# Antibody Fv variants against a Streptomyces MazF family transcriptional regulator

Target, a MazF family transcriptional regulator from Streptomyces: MKRGDVWSLPDERHVLVVSLSGLDEAYGAVLGLVLHPAGRYPDTAMSVGIDTPIPCTAVAVNLQQLRAVRFAEATHQGTVDPATMARVDQALRAVLDL

Starting Fv, with heavy (HC) and light (LC) chains each numbered sequentially: VH: QVQLQESGPGLVKPSETLSLTCTVSGFSISKNYWHWVRQAPGKGLEWLGVIASGGSTDYNTPFTSRLTISVDTSKNQFSLKLSSVTAADTAVYYCARGTQTSLDHWGQGTLVTVSS VL: EIVLTQSPDFQSVTPKEKVTITCRASQSVDIFLHWYQQKPDQSPKLLIKHATTLMSGIPSRFSGSGSGTDFTLTINSLEAEDAATYYCQQDVNDEMTFGQGTKLEIK

A model of the two together, with the target as the first chain:
Amino acid sequence: MKRGDVWSLPDERHVLVVSLSGLDEAYGAVLGLVLHPAGRYPDTAMSVGIDTPIPCTAVAVNLQQLRAVRFAEATHQGTVDPATMARVDQALRAVLDL
Amino acid sequence: QVQLQESGPGLVKPSETLSLTCTVSGFSISKNYWHWVRQAPGKGLEWLGVIASGGSTDYNTPFTSRLTISVDTSKNQFSLKLSSVTAADTAVYYCARGTQTSLDHWGQGTLVTVSS
Amino acid sequence: EIVLTQSPDFQSVTPKEKVTITCRASQSVDIFLHWYQQKPDQSPKLLIKHATTLMSGIPSRFSGSGSGTDFTLTINSLEAEDAATYYCQQDVNDEMTFGQGTKLEIK
Repeated sequence: MKRGDVWSLPDERHVLVVSLSGLDEAYGAVLGLVLHPAGRYPDTAMSVGIDTPIPCTAVAVNLQQLRAVRFAEATHQGTVDPATMARVDQALRAVLDL
Repeated sequence: QVQLQESGPGLVKPSETLSLTCTVSGFSISKNYWHWVRQAPGKGLEWLGVIASGGSTDYNTPFTSRLTISVDTSKNQFSLKLSSVTAADTAVYYCARGTQTSLDHWGQGTLVTVSS
Repeated sequence: EIVLTQSPDFQSVTPKEKVTITCRASQSVDIFLHWYQQKPDQSPKLLIKHATTLMSGIPSRFSGSGSGTDFTLTINSLEAEDAATYYCQQDVNDEMTFGQGTKLEIK
């Protein structure tokens, strides 16, 4: 799994992978943001609107570890564009005080 | 019609390895998630672990050093091995299928007693 | 670990009464809470998935509600065959957990 990928889990949650690409193979888990439906949250320093691949909102404080087994039946939905990922990066730096 | 059936020895000596097999019929084990859950007499349900299609595993934290779950796709079976058992491991052991976060099909369960 | 706490632990009920069982999660599980029925000497049976979705073949007297941390299973006009232990379950994070169970007995 690669950073910036959006996956749909079998339970219909959507996850944006934000960890180092290939961490699932090396460690057995990824760090992700579970995505919220578009329009529910305002675009802020800590929450980022995403248009593609799926209209949604990423909330940086909702950073979670997700074990690789959870993705065994998951569907790849696409990759977030670089400009939007830069805003996600800024939100993560703000939440993590980096 | 998906059916799961546990099999294995009903009696295991302390310090030995508990070994069970779940035979799946009516559905290919190469899909979905395959779980082991146990229930000590008079107690609630305790999740042990899962094996996904493709062989990935995840184990409940107290069992990570003792538990191995494996799959044999040619026999449409998955198995549990729990090492170094004690009387606390006496329980009914269930295998179950997961398609999402829930368990929609269960085996009938098999009682395993740990006794000298 | 997400702990699921059910209430009550036991309840003795008369047929045709309404029964309510609650499940509280120590952290939000969104809608990903499931209910099981286990009759004596039987394996568990999935009744309700995703808090509210009744599984095929389950009588309409069973219903579920809630989201987040507070969930309810309701049996609207209990029948004698509903004597069983009921469990809630989640698998939102890394480890699946079950509630401690609620045993229903018929008077």

All structures and binding effects described here were predicted by computation, not measured.

## Step 1: HC S53L/T57L and LC D94Y

With HC S53L/T57L and LC D94Y, the binder likely ranked far below the starting design, which remained the reference. LC D94, in CDR-L3, had hydrogen-bonded to target Q65 and rested against R67, while HC S53 and T57 in CDR-H2 had only grazed the target. The variant could not be placed reliably. Losing an acid beside an arginine may have hurt, but the mutations were not tested separately.

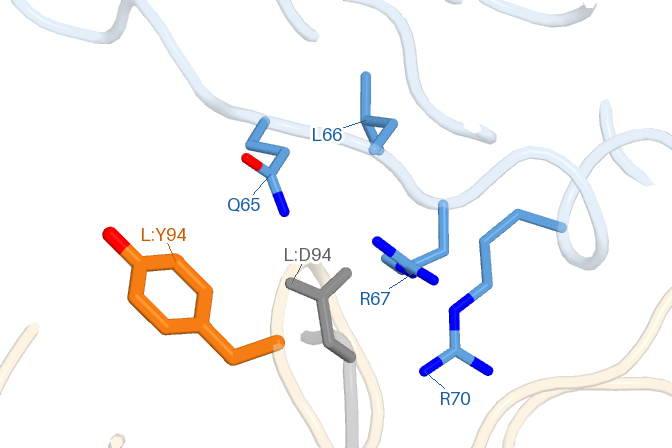
LC D94Y near target Q65, R67 and R70, with the old side chain gray, the new one orange and target residues blue. Throughout, dashed lines are the polar contacts of just the one model drawn; a bond that most other predictions lack is treated as absent in the text.

## Step 2: HC Y33K

Under HC Y33K, the predicted interface became far weaker. This CDR-H1 tyrosine had lain against target P10, A72 and E73 and hydrogen-bonded to the backbone of R70 and E73. Lysine gave no dependable pose, probably because a flexible, charged chain could not replace a flat ring that both packed and hydrogen-bonded.

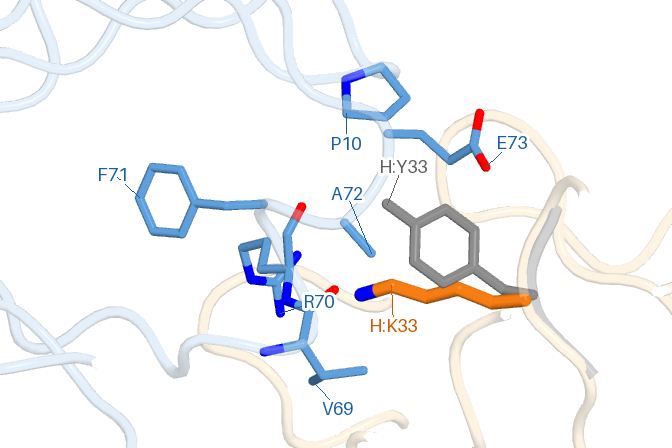
HC Y33K laid onto the earlier design's pose, among target P10, R70, A72 and E73.

## Step 3: HC Q100T

With HC Q100T, the binder was predicted to bind more avidly, and it became the reference. The glutamine in CDR-H3 had only brushed target P10 and D11, whereas threonine settled against D11. A short, branched side chain apparently fitted this target loop better than a long, mobile one.

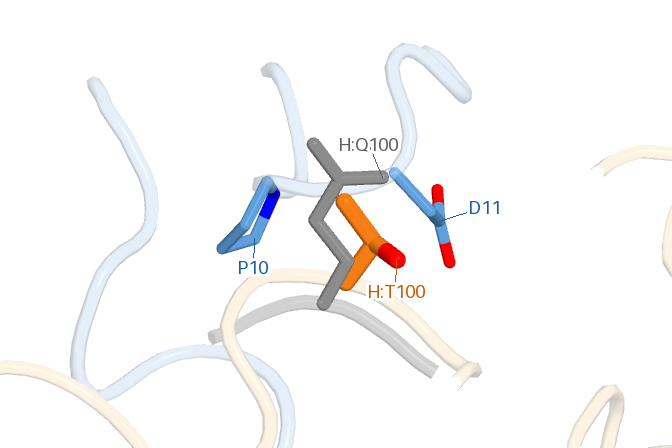
HC Q100T beside target P10 and D11.

## Step 4: LC F32N

With LC F32N installed, the design was modelled as an inferior binder. The CDR-L1 phenylalanine had covered target D11 and R13, but asparagine scarcely reached R13. The loss of a broad ring, a good packing partner for arginine, was the likely cause.

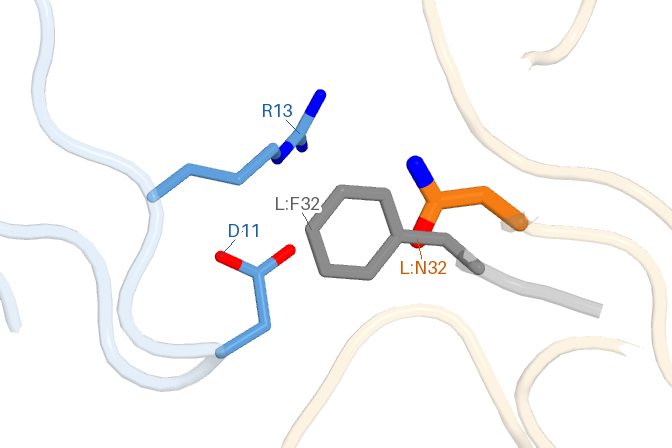
LC F32N beside target D11 and R13.

## Step 5: HC I29V and LC D91R/D94N

With HC I29V and LC D91R/D94N, the binder likely ranked far below the reference. LC D91 had held target R70 through a salt bridge and a hydrogen bond from its own backbone. In this reference, LC D94 had only skimmed target R67 and R70, and HC I29 in CDR-H1 had made no lasting contact. No trustworthy pose emerged. Removing acids from CDR-L3 and adding a positive charge plausibly set the loop against the target's arginines.

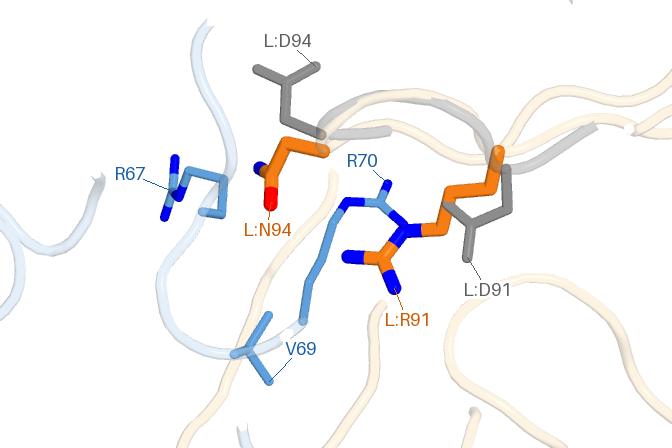
LC D91R/D94N laid onto the earlier design's pose, near target R67, V69 and R70.

## Step 6: HC N32R/Y33S

Under HC N32R/Y33S, the computed interface became much weaker. HC N32 had touched target E73 only lightly, while HC Y33 had fitted against target P10, V69, A72 and E73 and bonded to the nearby backbone. The variant's position was uncertain. Serine was presumably too small to stand in for the ring, although the new arginine may have contributed.

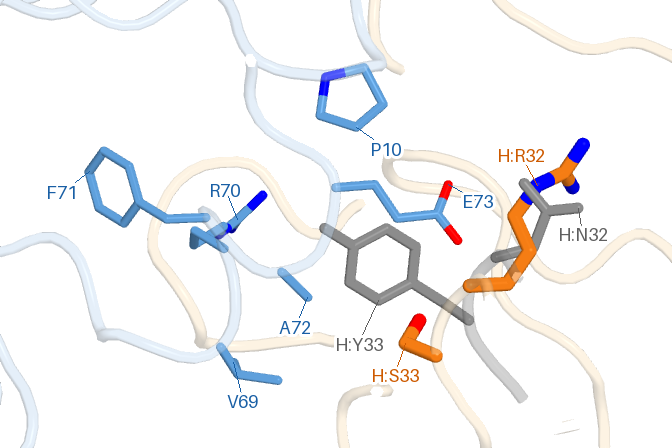
HC N32R/Y33S near target P10, V69, A72 and E73.

## Step 7: HC Y33R/D58K

With HC Y33R/D58K, the binder was expected to bind far less avidly. Besides the tyrosine's contacts, it gave up those of HC D58 in CDR-H2, which had leaned on target V69 and formed a salt bridge with R67. No reliable complex was obtained. Loss of the ring, repulsion between the lysine and target R67, or both could have been responsible.

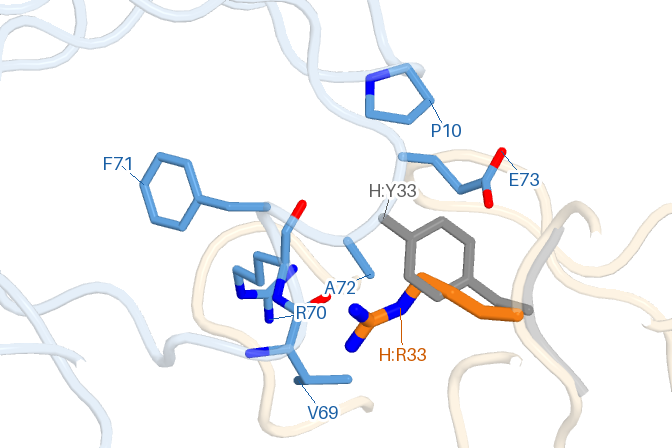
HC Y33R laid onto the earlier design's pose, among target P10, V69, A72 and E73.

## Step 8: HC S56L and LC H50L

With HC S56L and LC H50L installed, the design was a superior binder in the prediction and became the reference. HC S56 in CDR-H2 had hardly reached V69 and A72 on the target helix, and leucine now packed against V69. LC position 50, in CDR-L2, made no consistent contact before or after, and HC Y33 lost its packing with target P10. Better cover of the hydrophobic valine was the most visible explanation, though neither mutation was tested alone.

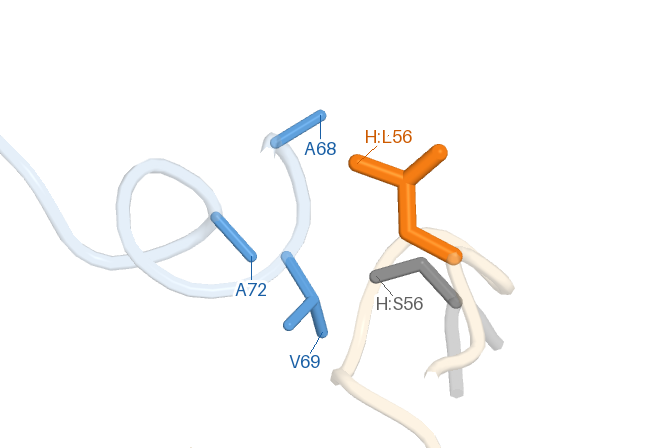
HC S56L beside target A68, V69 and A72.

## Step 9: HC N32G/T101S/S102W

With HC N32G/T101S/S102W, the binder likely ranked above the reference, and all three mutations were carried forward. In CDR-H3, HC W102 reached target D11, where the serine had made no stable contact. HC S101 still met D11, and HC G32 kept the backbone hydrogen bond to target E73, which required no side chain.

The surroundings shifted too. HC Y33 and T99 gained packing with target P10, and HC T100 moved from target D11 to R70. LC F32 left target D11, and LC V92 lost its backbone bond to target R13. The benefit may have come from the tryptophan's large surface or from this wider resettling.

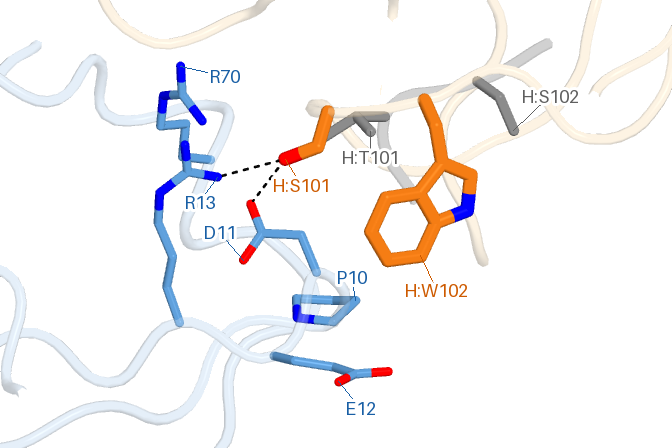
HC T101S/S102W near target P10, D11, E12 and R70.

## Step 10: HC T99H and LC F32Y/K49N

Under HC T99H and LC F32Y/K49N, the modelled interface became weaker. HC T99 in CDR-H3 had sat against target P10 and D11, whereas histidine only grazed P10. LC Y32 kept the ring's contact with target R13 but not the one with V34. The framework residue LC K49 had formed a salt bridge with target E12. This disappeared, as did the packing that LC L50 had by then made with E12. New contacts from HC Y33 and T100 apparently did not make up for these losses.

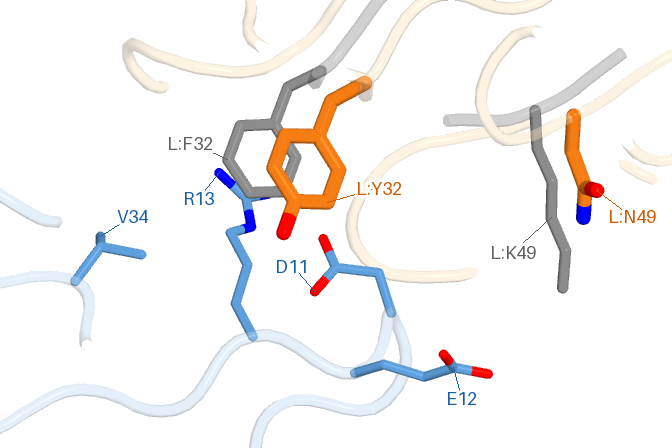
LC F32Y/K49N near target E12, R13 and V34.

## Step 11: HC V50F/D58Q

With HC V50F/D58Q, the binder was predicted to bind less avidly. HC F50 in CDR-H2 met target V69, as valine had. HC Q58 stayed against target R67 but lost the salt bridge and the contact with V69. HC Y33 also lost its packing with target A72, and its hydrogen bond to the backbone of R70 moved to V69. The bulkier phenylalanine may have disturbed the fit around the helix, an effect that could not be separated from the lost charge.

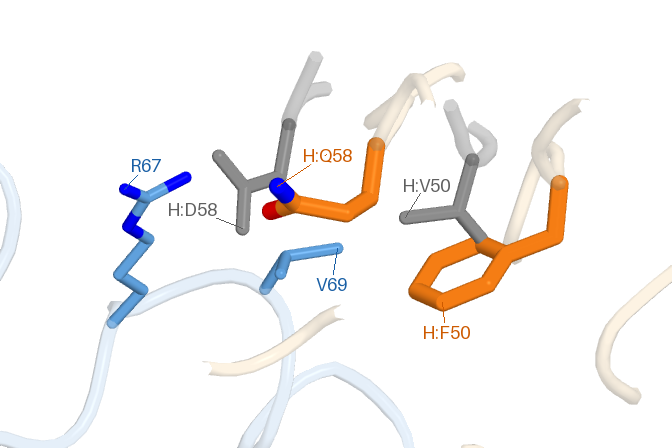
HC V50F/D58Q beside target R67 and V69.

## Step 12: HC T99N and LC L50T/V92I

With HC T99N and LC L50T/V92I installed, the design was computed to be a roughly equivalent binder, and the reference was kept. HC N99 sat more loosely at target P10 and D11, and LC T50 lost the leucine's contact with target E12. In CDR-L3, the backbones of LC I92 and N93 gained hydrogen bonds to target Q64 and R70, respectively. Gains and losses seemed to cancel.

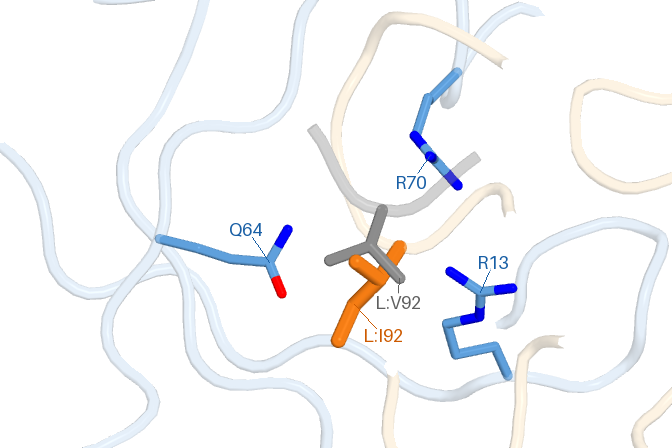
LC V92I near target R13, Q64 and R70.

## Step 13: HC G32V and LC F32Q

With HC G32V and LC F32Q, the binder likely ranked below the reference. HC V32 lost the backbone hydrogen bond to target E73, perhaps because its branched side chain restricted the loop. LC Q32 stayed against target R13 and hydrogen-bonded to it and Q64, but no longer covered V34. LC L50 and D94 lost packing with target E12 and L66, respectively. New contacts, including a bond from HC S101 to target R70, seemingly did not compensate.

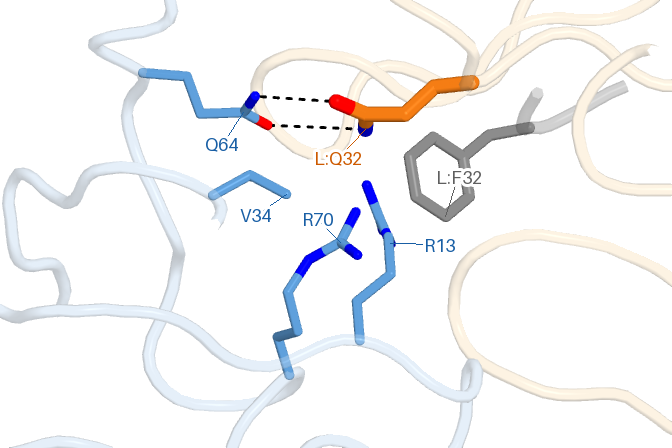
LC F32Q near target R13, V34 and Q64.

## Step 14: HC D58S and LC F32Y/V92N

Under HC D58S and LC F32Y/V92N, the predicted interface became stronger, and this variant became the reference. HC S58 exchanged the salt bridge with target R67 for a hydrogen bond and stayed against V69. Target R67 gained a salt bridge with LC E95 and a bond from the HC Y59 backbone, so it still had an acidic partner. LC N92 hydrogen-bonded to target R13 and, through its backbone, to Q64, both of which valine had only brushed. LC Y32 preserved the packing with target R13 and V34.

The richer polar network probably helped. LC F32Y had also appeared in the poorer variant of step 10, so its own effect remained unclear.

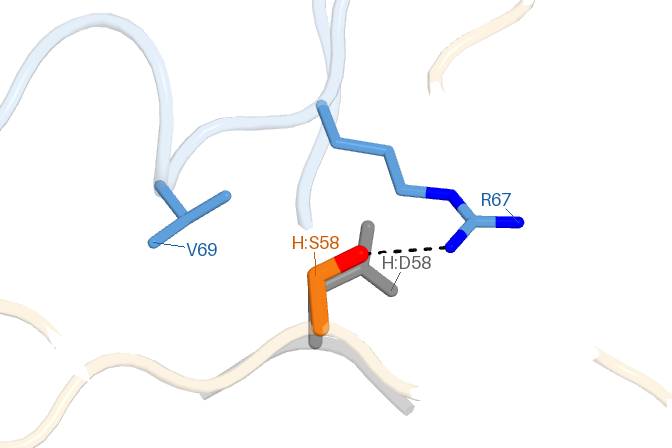
HC D58S beside target R67 and V69.

## Step 15: HC W102I and LC D94S

With HC W102I and LC D94S, the binder was expected to bind far less avidly. HC I102 hardly reached target D11, where tryptophan had packed. LC D94 had lain against target L66 and R67, bonded to the R67 backbone and formed a salt bridge with R70, while serine retained only a glancing contact with R70. HC Y33 and T100 also lost packing with target V69, and HC S101 with target D11. Shrinking both side chains appeared to loosen the interface well beyond the mutated positions.

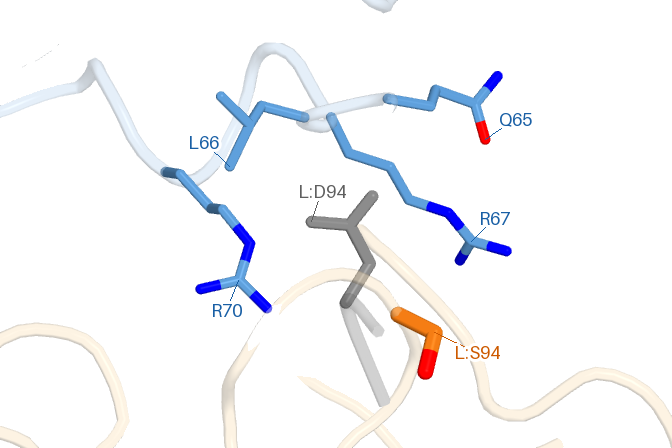
LC D94S near target L66, R67 and R70.

## The resulting design

The best design overall came from step 14 and carried HC N32G/S56L/D58S/Q100T/T101S/S102W and LC F32Y/H50L/V92N. It was predicted to bind far better than the start, with a confidently modelled interface.

Final sequence: VH: QVQLQESGPGLVKPSETLSLTCTVSGFSISKGYWHWVRQAPGKGLEWLGVIASGGLTSYNTPFTSRLTISVDTSKNQFSLKLSSVTAADTAVYYCARGTTSWLDHWGQGTLVTVSS VL: EIVLTQSPDFQSVTPKEKVTITCRASQSVDIYLHWYQQKPDQSPKLLIKLATTLMSGIPSRFSGSGSGTDFTLTINSLEAEDAATYYCQQDNNDEMTFGQGTKLEIK

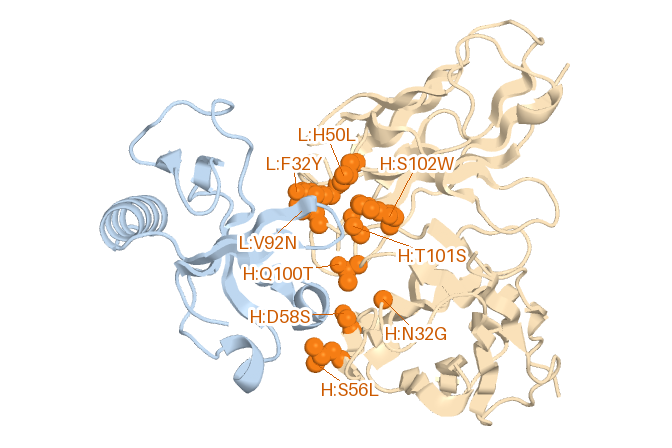
The whole final complex, with the target pale blue, the binder pale orange and side chains that differ from the start as orange spheres.

## What the predictions favored

At the target helix, the predictions favored tyrosine at HC 33, packing against it and bonding to its backbone. Target V69 was covered by the aliphatic HC V50 and L56. At the target's P10 and D11 loop, the preferred CDR-H3 combined small hydroxyl-bearing residues at HC 99 to 101 with tryptophan at HC 102.

The target's charged residues were best met by complementary partners: LC D91 and D94 for R70, LC E95 for R67 and LC K49 for E12. HC 58 did not need to be acidic when target R67 paired elsewhere. Target R13 suited an aromatic ring at LC 32, supported by LC D91 and the polar LC N92.

The predictions disfavored replacing HC Y33 or exchanging the LC 32 ring for an amide. Variants that removed LC D94 or put positive charges opposite target R67 or R70 also fared very poorly, although those mutations always came with others.